# Mutating a minibinder against a bacterial universal stress protein

Target, universal stress protein: MSYQHILVAIDLTDECDPVIRRARVLAQASDATLSMVHIVEPMAMAFGGDVPMDLSQLQQQQFDQAKEKLEKLKEKYPEIKAGESHLVYGQPRQEIHQLAKNQKCDLIVVGSHGRHGLALLLGSTANDVLHGAPCDVLAVRLNKPE

Starting binder: MSSEEEREWREVERLLREAIERAERLRRESGSPDDEVYVNVRGLLFRLVVYRDEDVLEIWLTRGDRRPLVIRIPRR

Co-folded model of the target and the binder:
């Protein structure tokens, strides 16, 4: 089996390195394009007190922080070209699937914390990446099984 | 069994064999036995789990929150 374009979805924590390295091994073995994506989820805000915050400023700060982290990560993995590193605003499942379709990726690589199912560090929706996935999925184990 | 039913059964068998073969290949290439591999065959995700006495094929539906469909395949 030879992949042509592998998409690795990451959460911009220290746990992303094992996920990226596993995707890199597969990409090198197949001479495939390697892309990475981080999804910034919409901020849900509850206003307290007398003065509401400007939600657009908070959303921009969130995006800028993610962008800075992603730029540092790109320095660590120079084989992922600038056009293949994506920062996307939206819901993780929807945006990952849409990007994989648009880029014609044939493998999605994600991290997992369990011996069964997927766990994205962005919440409790681990199984959502599997449902409706447009291609093969590799879930990289992040924790040792007991 | 009618010839239409035989044709439909052969198509199901072909689908399952393709899923098993592709899952085995990706598992061999993945680099760690702890990783979970899912192959997409005609819009369905398949995961093959290998036990000593049987293989278990899990089919992850493309919609809904249902648990995977589990098919047990005894070894000869």
């Amino acid at each position: 089996m030879s992949y042509q374009h592998i998409l690795v979805a990451i959460d911009l924590t220290d746990e992303c390195d094992p996920v990226i390295r596993r995707a890199r091994v597969l990409a090198q073995a197949s001479d495939a394009t390697l892309s990475m994506v981080h999804i910034v989820e919409p901020m849900a805000m509850a206003f307290g007190g007398d003065v509401p915050m400007d939600l657009s400023q908070l959303q921009q700060q969130q995006f800028d922080q993610a962008k800075e982290k992603l730029e540092k990560l790109k320095e660590k993995y120079p084989e992922i070209k600038a056009g293949e590193s994506h920062l996307v605003y939206g819901q993780p499942r929807q945006e990952i699937h849409q990007l994989a379709k648009n880029q014609k990726c044939d493998l999605i690589v994600v991290g997992s914390h369990g011996r069964h199912g997927l766990a994205l560090l962005l919440g409790s929706t681990a199984n959502d990446v599997l449902h409706g996935a447009p291609c093969d999925v590799l879930a990289v184990r992040l924790n040792k099984p007991e | 069994m009618s010839s239409e039913e035989e044709r439909e059964w052969r198509e199901v068998e072909r689908l399952l064999r393709e899923a098993i073969e592709r899952a085995e290949r990706l598992r061999r290439e993945s680099g760690s036995p702890d990783d979970e591999v899912y192959v997409n065959v005609r819009g369905l995700l398949f995961r093959l789990v290998v036990y000593r006495d049987e293989d278990v094929l899990e089919i992850w539906l493309t919609r809904g929150d249902r648990r995977p469909l589990v098919i047990r395949i005894p070894r000869r």

None of these binders was made or assayed; all structures and effects on binding are predictions.

## Round 1: L45V and L61M

L45V with L61M was predicted to bind worse than the starting design. Binder strand residue L45 had rested against target L130, which the shorter valine no longer reliably reached. In a binder loop, M61 lost leucine's faint contact with target H131, and the binder shifted. Both mutations were dropped.

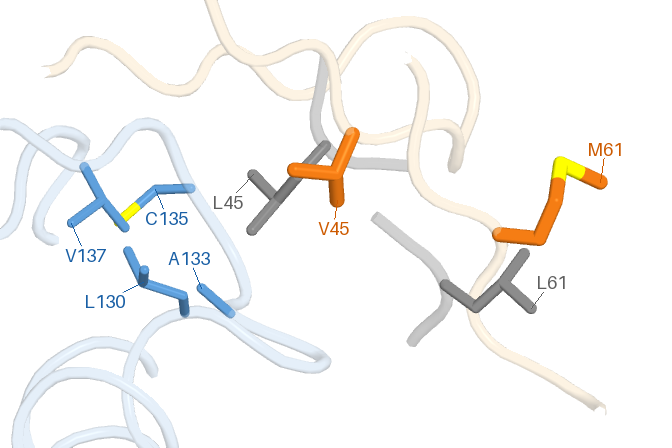
L45V and L61M with target L130, A133, C135 and V137; old side chains are gray, new ones orange and target residues blue. Each close-up shows one of several predicted models, with close polar atoms joined by dashes; only those that persist from model to model count as bonds in the text.

## Round 2: L26Q and E36Q

Predicted affinity fell sharply with L26Q and E36Q. On the binder's first helix, L26 had nestled against target Y3 and L107, while strand residue E36 hydrogen-bonded to the backbone of target H116, G117 and A139. The variant could not be placed reliably. Polar glutamine may have suited leucine's hydrophobic site poorly, but the mutations were not separated.

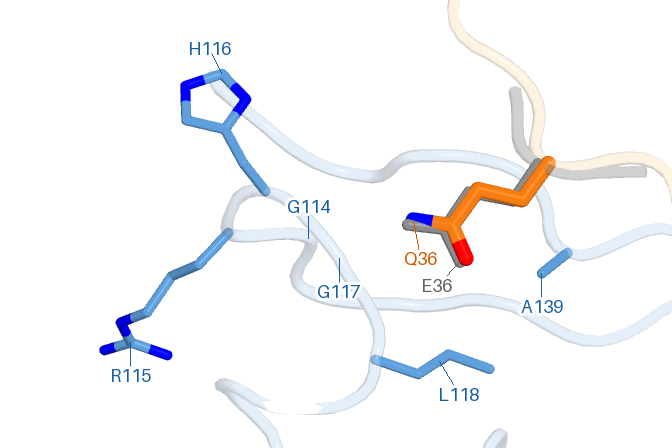
E36Q with target H116, G117 and A139.

## Round 3: D34F and V39A

Together, D34F and V39A were predicted to be very damaging. In a binder loop, F34 kept contact with target R141 and added P145. On the first strand, alanine only grazed target D136, where valine had fitted closely. The binder moved, possibly for want of that support.

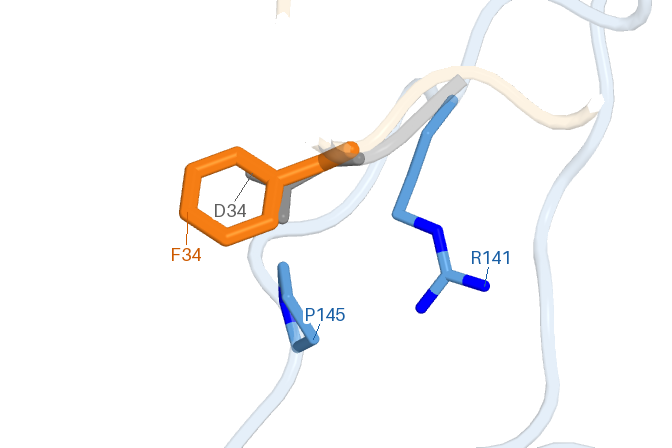
D34F with target R141 and P145.

## Round 4: R22F

R22F was predicted to bind much worse. The binder's helical arginine had formed a salt bridge with target D136, which phenylalanine cannot supply. No dependable binding position emerged, suggesting that this charge pair helped anchor the helix.

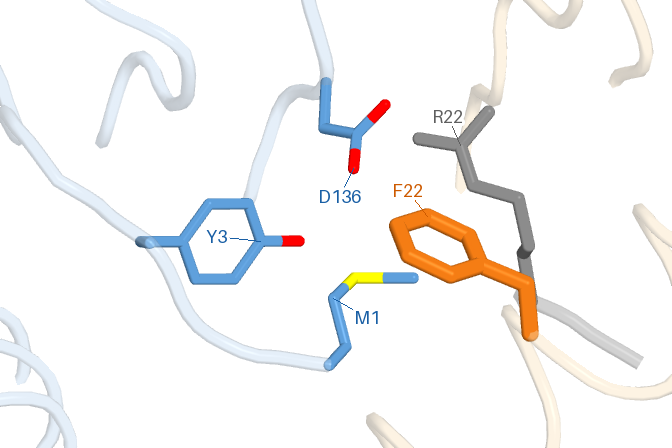
R22F, overlaid on the earlier design's pose, with target M1, Y3 and D136.

## Round 5: R25F and L45M

With R25F and L45M, predicted affinity rose. On the binder's helix, R25 had only brushed target M1, whereas phenylalanine lay against target M1, Y3, L26 and A29. Binder M45 kept target L130 and also reached V137. Either could have helped by burying more nonpolar surface, and both were carried forward.

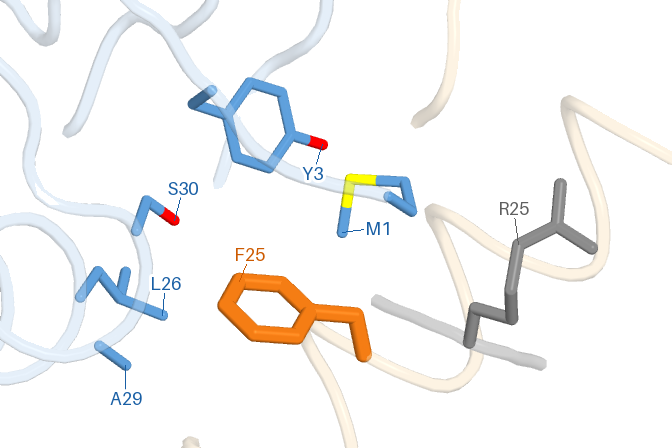
R25F with target M1, Y3, L26 and A29.

## Round 6: E29L and R63E

E29L with R63E was predicted to be advantageous. Binder helix position 29 went from contacting target L26 and A29 to target Y3 and L26, placing a hydrocarbon rather than a charge beside that hydrophobic patch. Binder loop residue R63 had no lasting partner, but E63 formed a salt bridge with target R93. Either change could explain the gain, and the pair joined the best design so far.

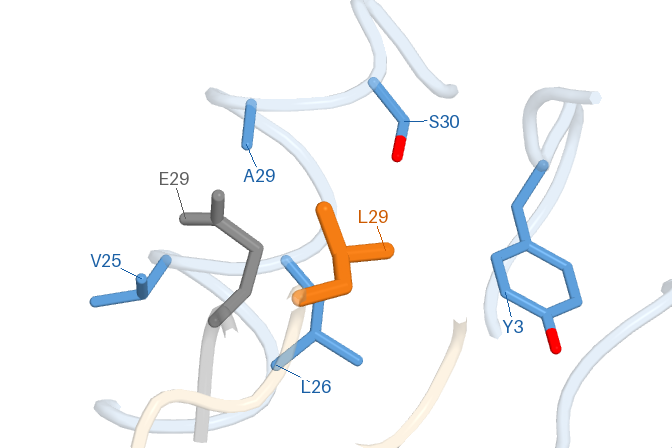
E29L with target Y3, L26 and A29.

## Round 7: S32P and V39A

Predicted affinity decreased steeply with S32P and V39A. Proline lost the binder loop's slight contact with target R22, and A39 again scarcely reached target D136. Binder L29 and D35 also separated from target Y3 and L138, respectively. V39A had now appeared in two large losses, though never alone, and proline may also have constrained the loop.

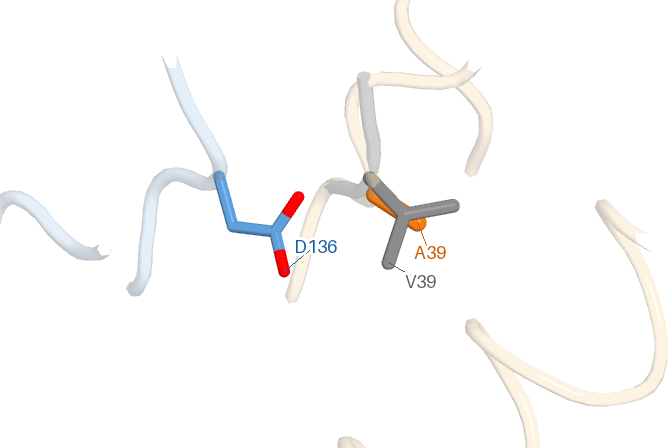
V39A with target D136.

## Round 8: Y38M and N40Y

The first-strand mutations Y38M and N40Y were predicted to bind far worse. Binder M38 retained tyrosine's contacts with target L130 and V137, including the backbone hydrogen bond. Y40 added hydrogen bonds to the backbone of target L130 and G132 but gave up asparagine's contact with C135. Binder L29 also lost target Y3. The new bonds evidently did not compensate, though neither mutation could be singled out.

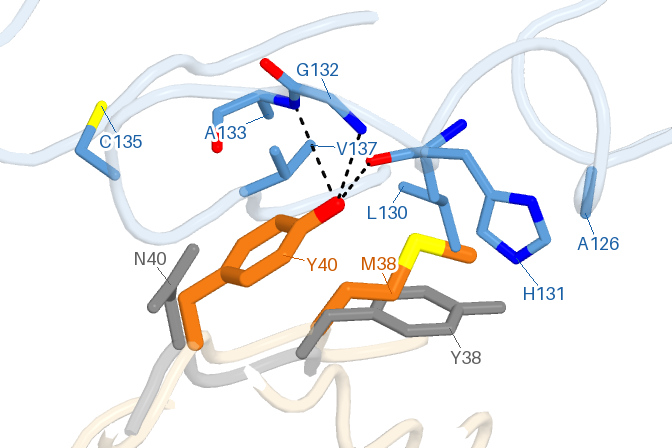
Y38M and N40Y with target L130, G132, A133, C135 and V137.

## Round 9: V37A

V37A increased predicted affinity. Both valine and alanine at this binder strand position merely skimmed target V137 and L138. Elsewhere, binder M45 gained contact with target V137, and binder W60 with target L130, so the smaller side chain may have let the sheet settle closer. V37A was kept in the best design so far.

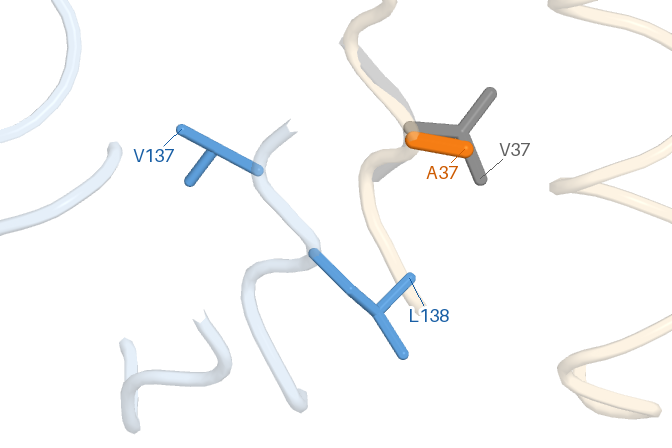
V37A with target V137 and L138.

## Round 10: E36M and V39F

E36M and V39F brought a large fall in predicted affinity. Binder M36 preserved the backbone hydrogen bond to target A139 and added side-chain contact there, while F39 still met target D136. However, binder L26, L29 and S30 lost target L107, Y3 and L138, respectively. Added bulk on the strand may have displaced the helix.

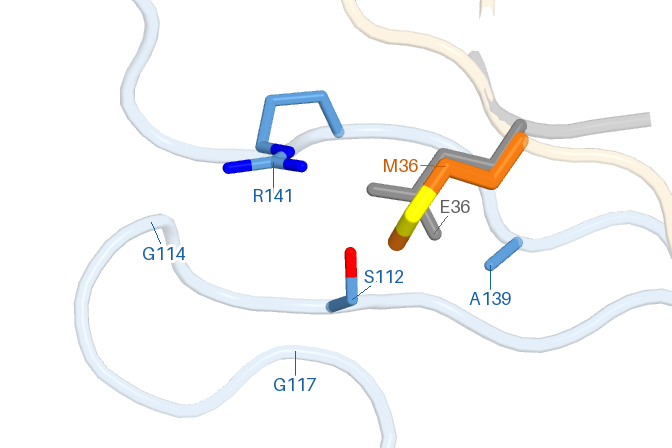
E36M with target G114, G117, A139 and R141.

## Round 11: D34W

D34W was predicted to be tolerated, with no clear gain, and was not kept. The binder loop stayed against target R141 and exchanged a salt bridge with K144 for contact with P145, perhaps an even trade. This tolerance of a ring pointed toward V39A as the likelier problem in round 3.

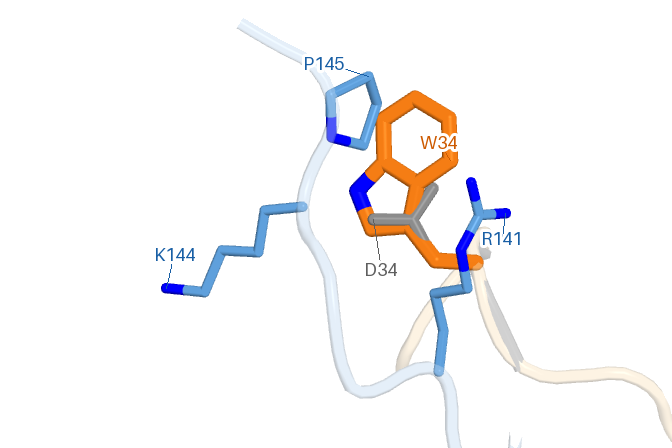
D34W with target R141, K144 and P145.

## Round 12: F25L and A37G

The F25L and A37G variant was predicted to bind worse. Binder F25 had covered target M1, S2 and Y3, but leucine reached only M1. Binder G37 kept alanine's marginal contacts, although glycine can destabilize a strand. Either less coverage or more flexibility could account for the decrease.

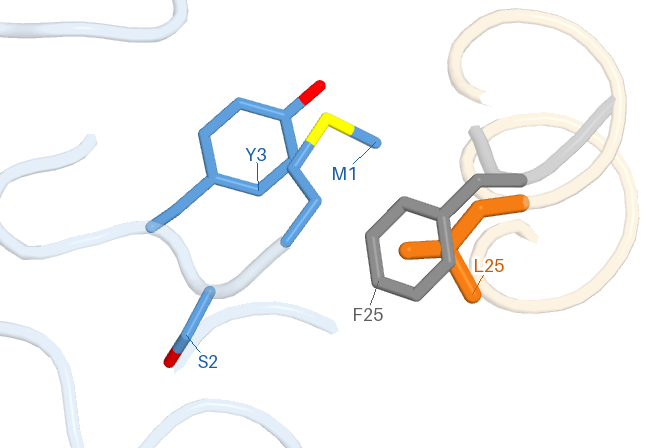
F25L with target M1, S2 and Y3.

## Round 13: F25Y and L26K

F25Y with L26K was predicted to be severely damaging. These binder helix positions had covered target M1, S2, Y3 and L107, and the variant had no trustworthy placement. Tyrosine added a hydroxyl to the ring, while lysine brought a charge to a hydrophobic site, where burying it would probably be costly.

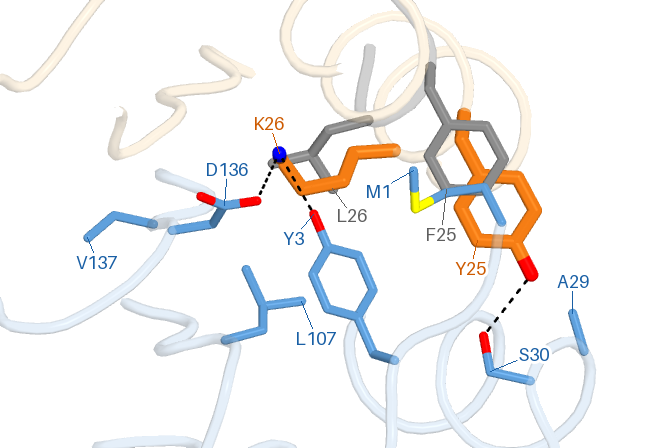
F25Y and L26K with target M1, Y3 and L107.

## Round 14: F25Y

F25Y alone left predicted affinity essentially unchanged and was not adopted. The binder's ring stayed against target M1 and Y3, losing S2 but gaining a hydrogen bond to the M1 backbone. This implicated L26K in the preceding loss.

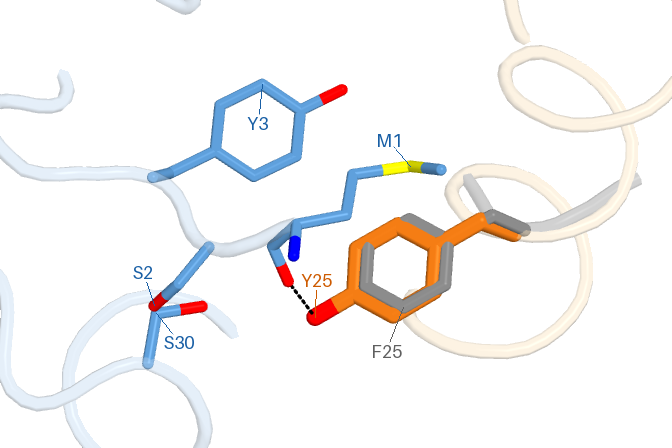
F25Y with target M1, S2 and Y3.

## Round 15: E13K and G64E

E13K and G64E were predicted to be neutral together and were set aside. Binder helix position 13 had no consistent target contact with either charge, and loop position 64 lost only a glancing contact with target H131. Both apparently lay outside the main interface.

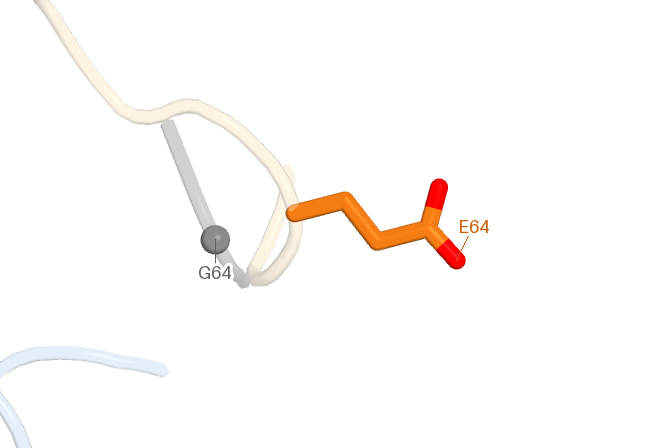
G64E, with no target residue near enough to be drawn.

## Round 16: N40I

Predicted affinity fell with N40I. The binder strand kept its contact with target C135 and its backbone hydrogen bond to D136, but isoleucine could not replace asparagine's hydrogen bond to the target A133 backbone. Binder M45 also lost target V137, and binder T62 and E63 lost target H131. Asparagine probably helped align this edge of the interface.

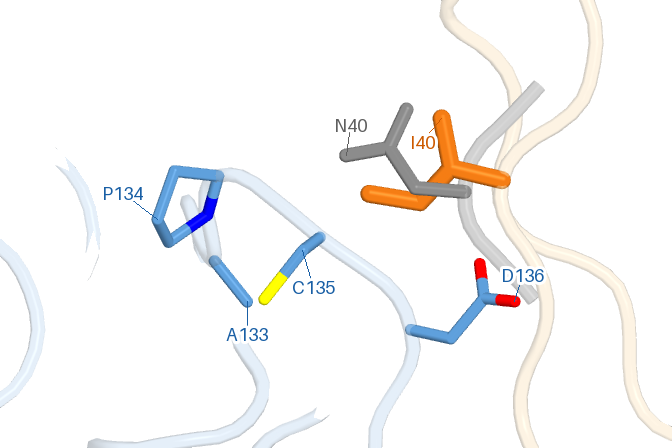
N40I with target A133, C135 and D136.

## Round 17: S32W

S32W was predicted to bind much worse. Binder S32 had lightly touched target R22, whereas tryptophan found no stable partner. The binder shifted, its L29 leaving target Y3 and its T62 losing a hydrogen bond to target H131. This loop may need a small, adaptable residue, consistent with the loss in the S32P variant.

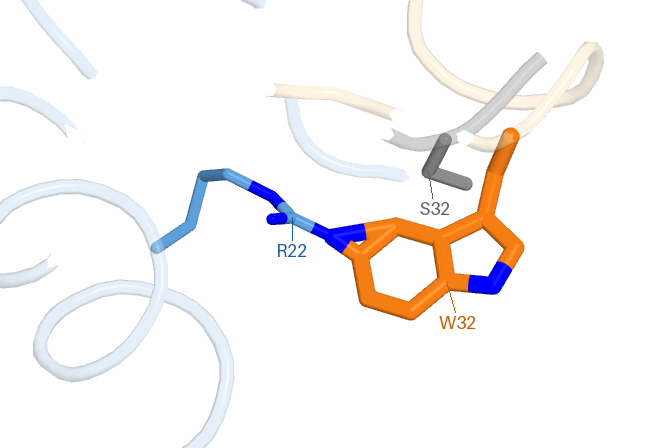
S32W with target R22.

## The final design

The best design overall came from round 9 and carried R25F, E29L, V37A, L45M and R63E. It was predicted to bind far better than the start, with a confidently modelled interface.

Final binder: MSSEEEREWREVERLLREAIERAEFLRRLSGSPDDEAYVNVRGLMFRLVVYRDEDVLEIWLTEGDRRPLVIRIPRR

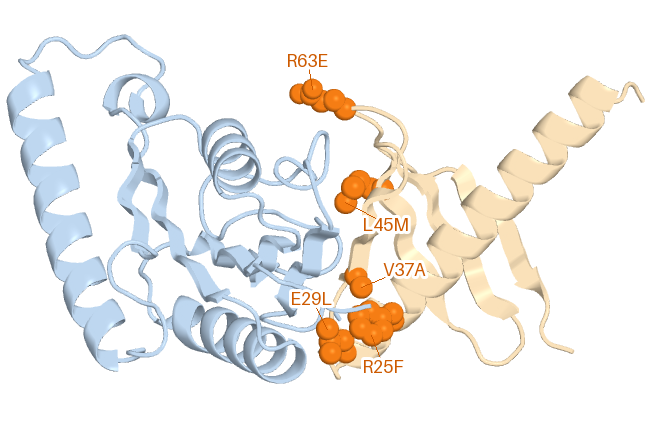
The final complex, with the target pale blue, the binder pale orange and side chains that differ from the start as orange spheres.

## What this target wants

On the binder's first helix, the predictions favor an aromatic ring at 25 and leucines at 26 and 29, covering target M1, Y3, L26 and L107. Binder R22 supplies the positive partner for target D136.

The binder's first strand pairs with the target backbone through positions 36, 38 and 40. The models favor small alanine at 37, valine at 39, and asparagine at 40 to hydrogen-bond with target A133. Binder Y38, M45 and W60 provide nonpolar cover around target L130. Binder D35 forms a salt bridge with target R22. Binder E63 ended up against target H131, so its earlier salt bridge with R93 is less certain.

The predictions argue against removing the charge at binder position 22, adding bulk at 32, or replacing N40 with isoleucine. Polar or charged residues at 26, and smaller or larger ones at 39, also look unfavorable, although those were tried only alongside other mutations.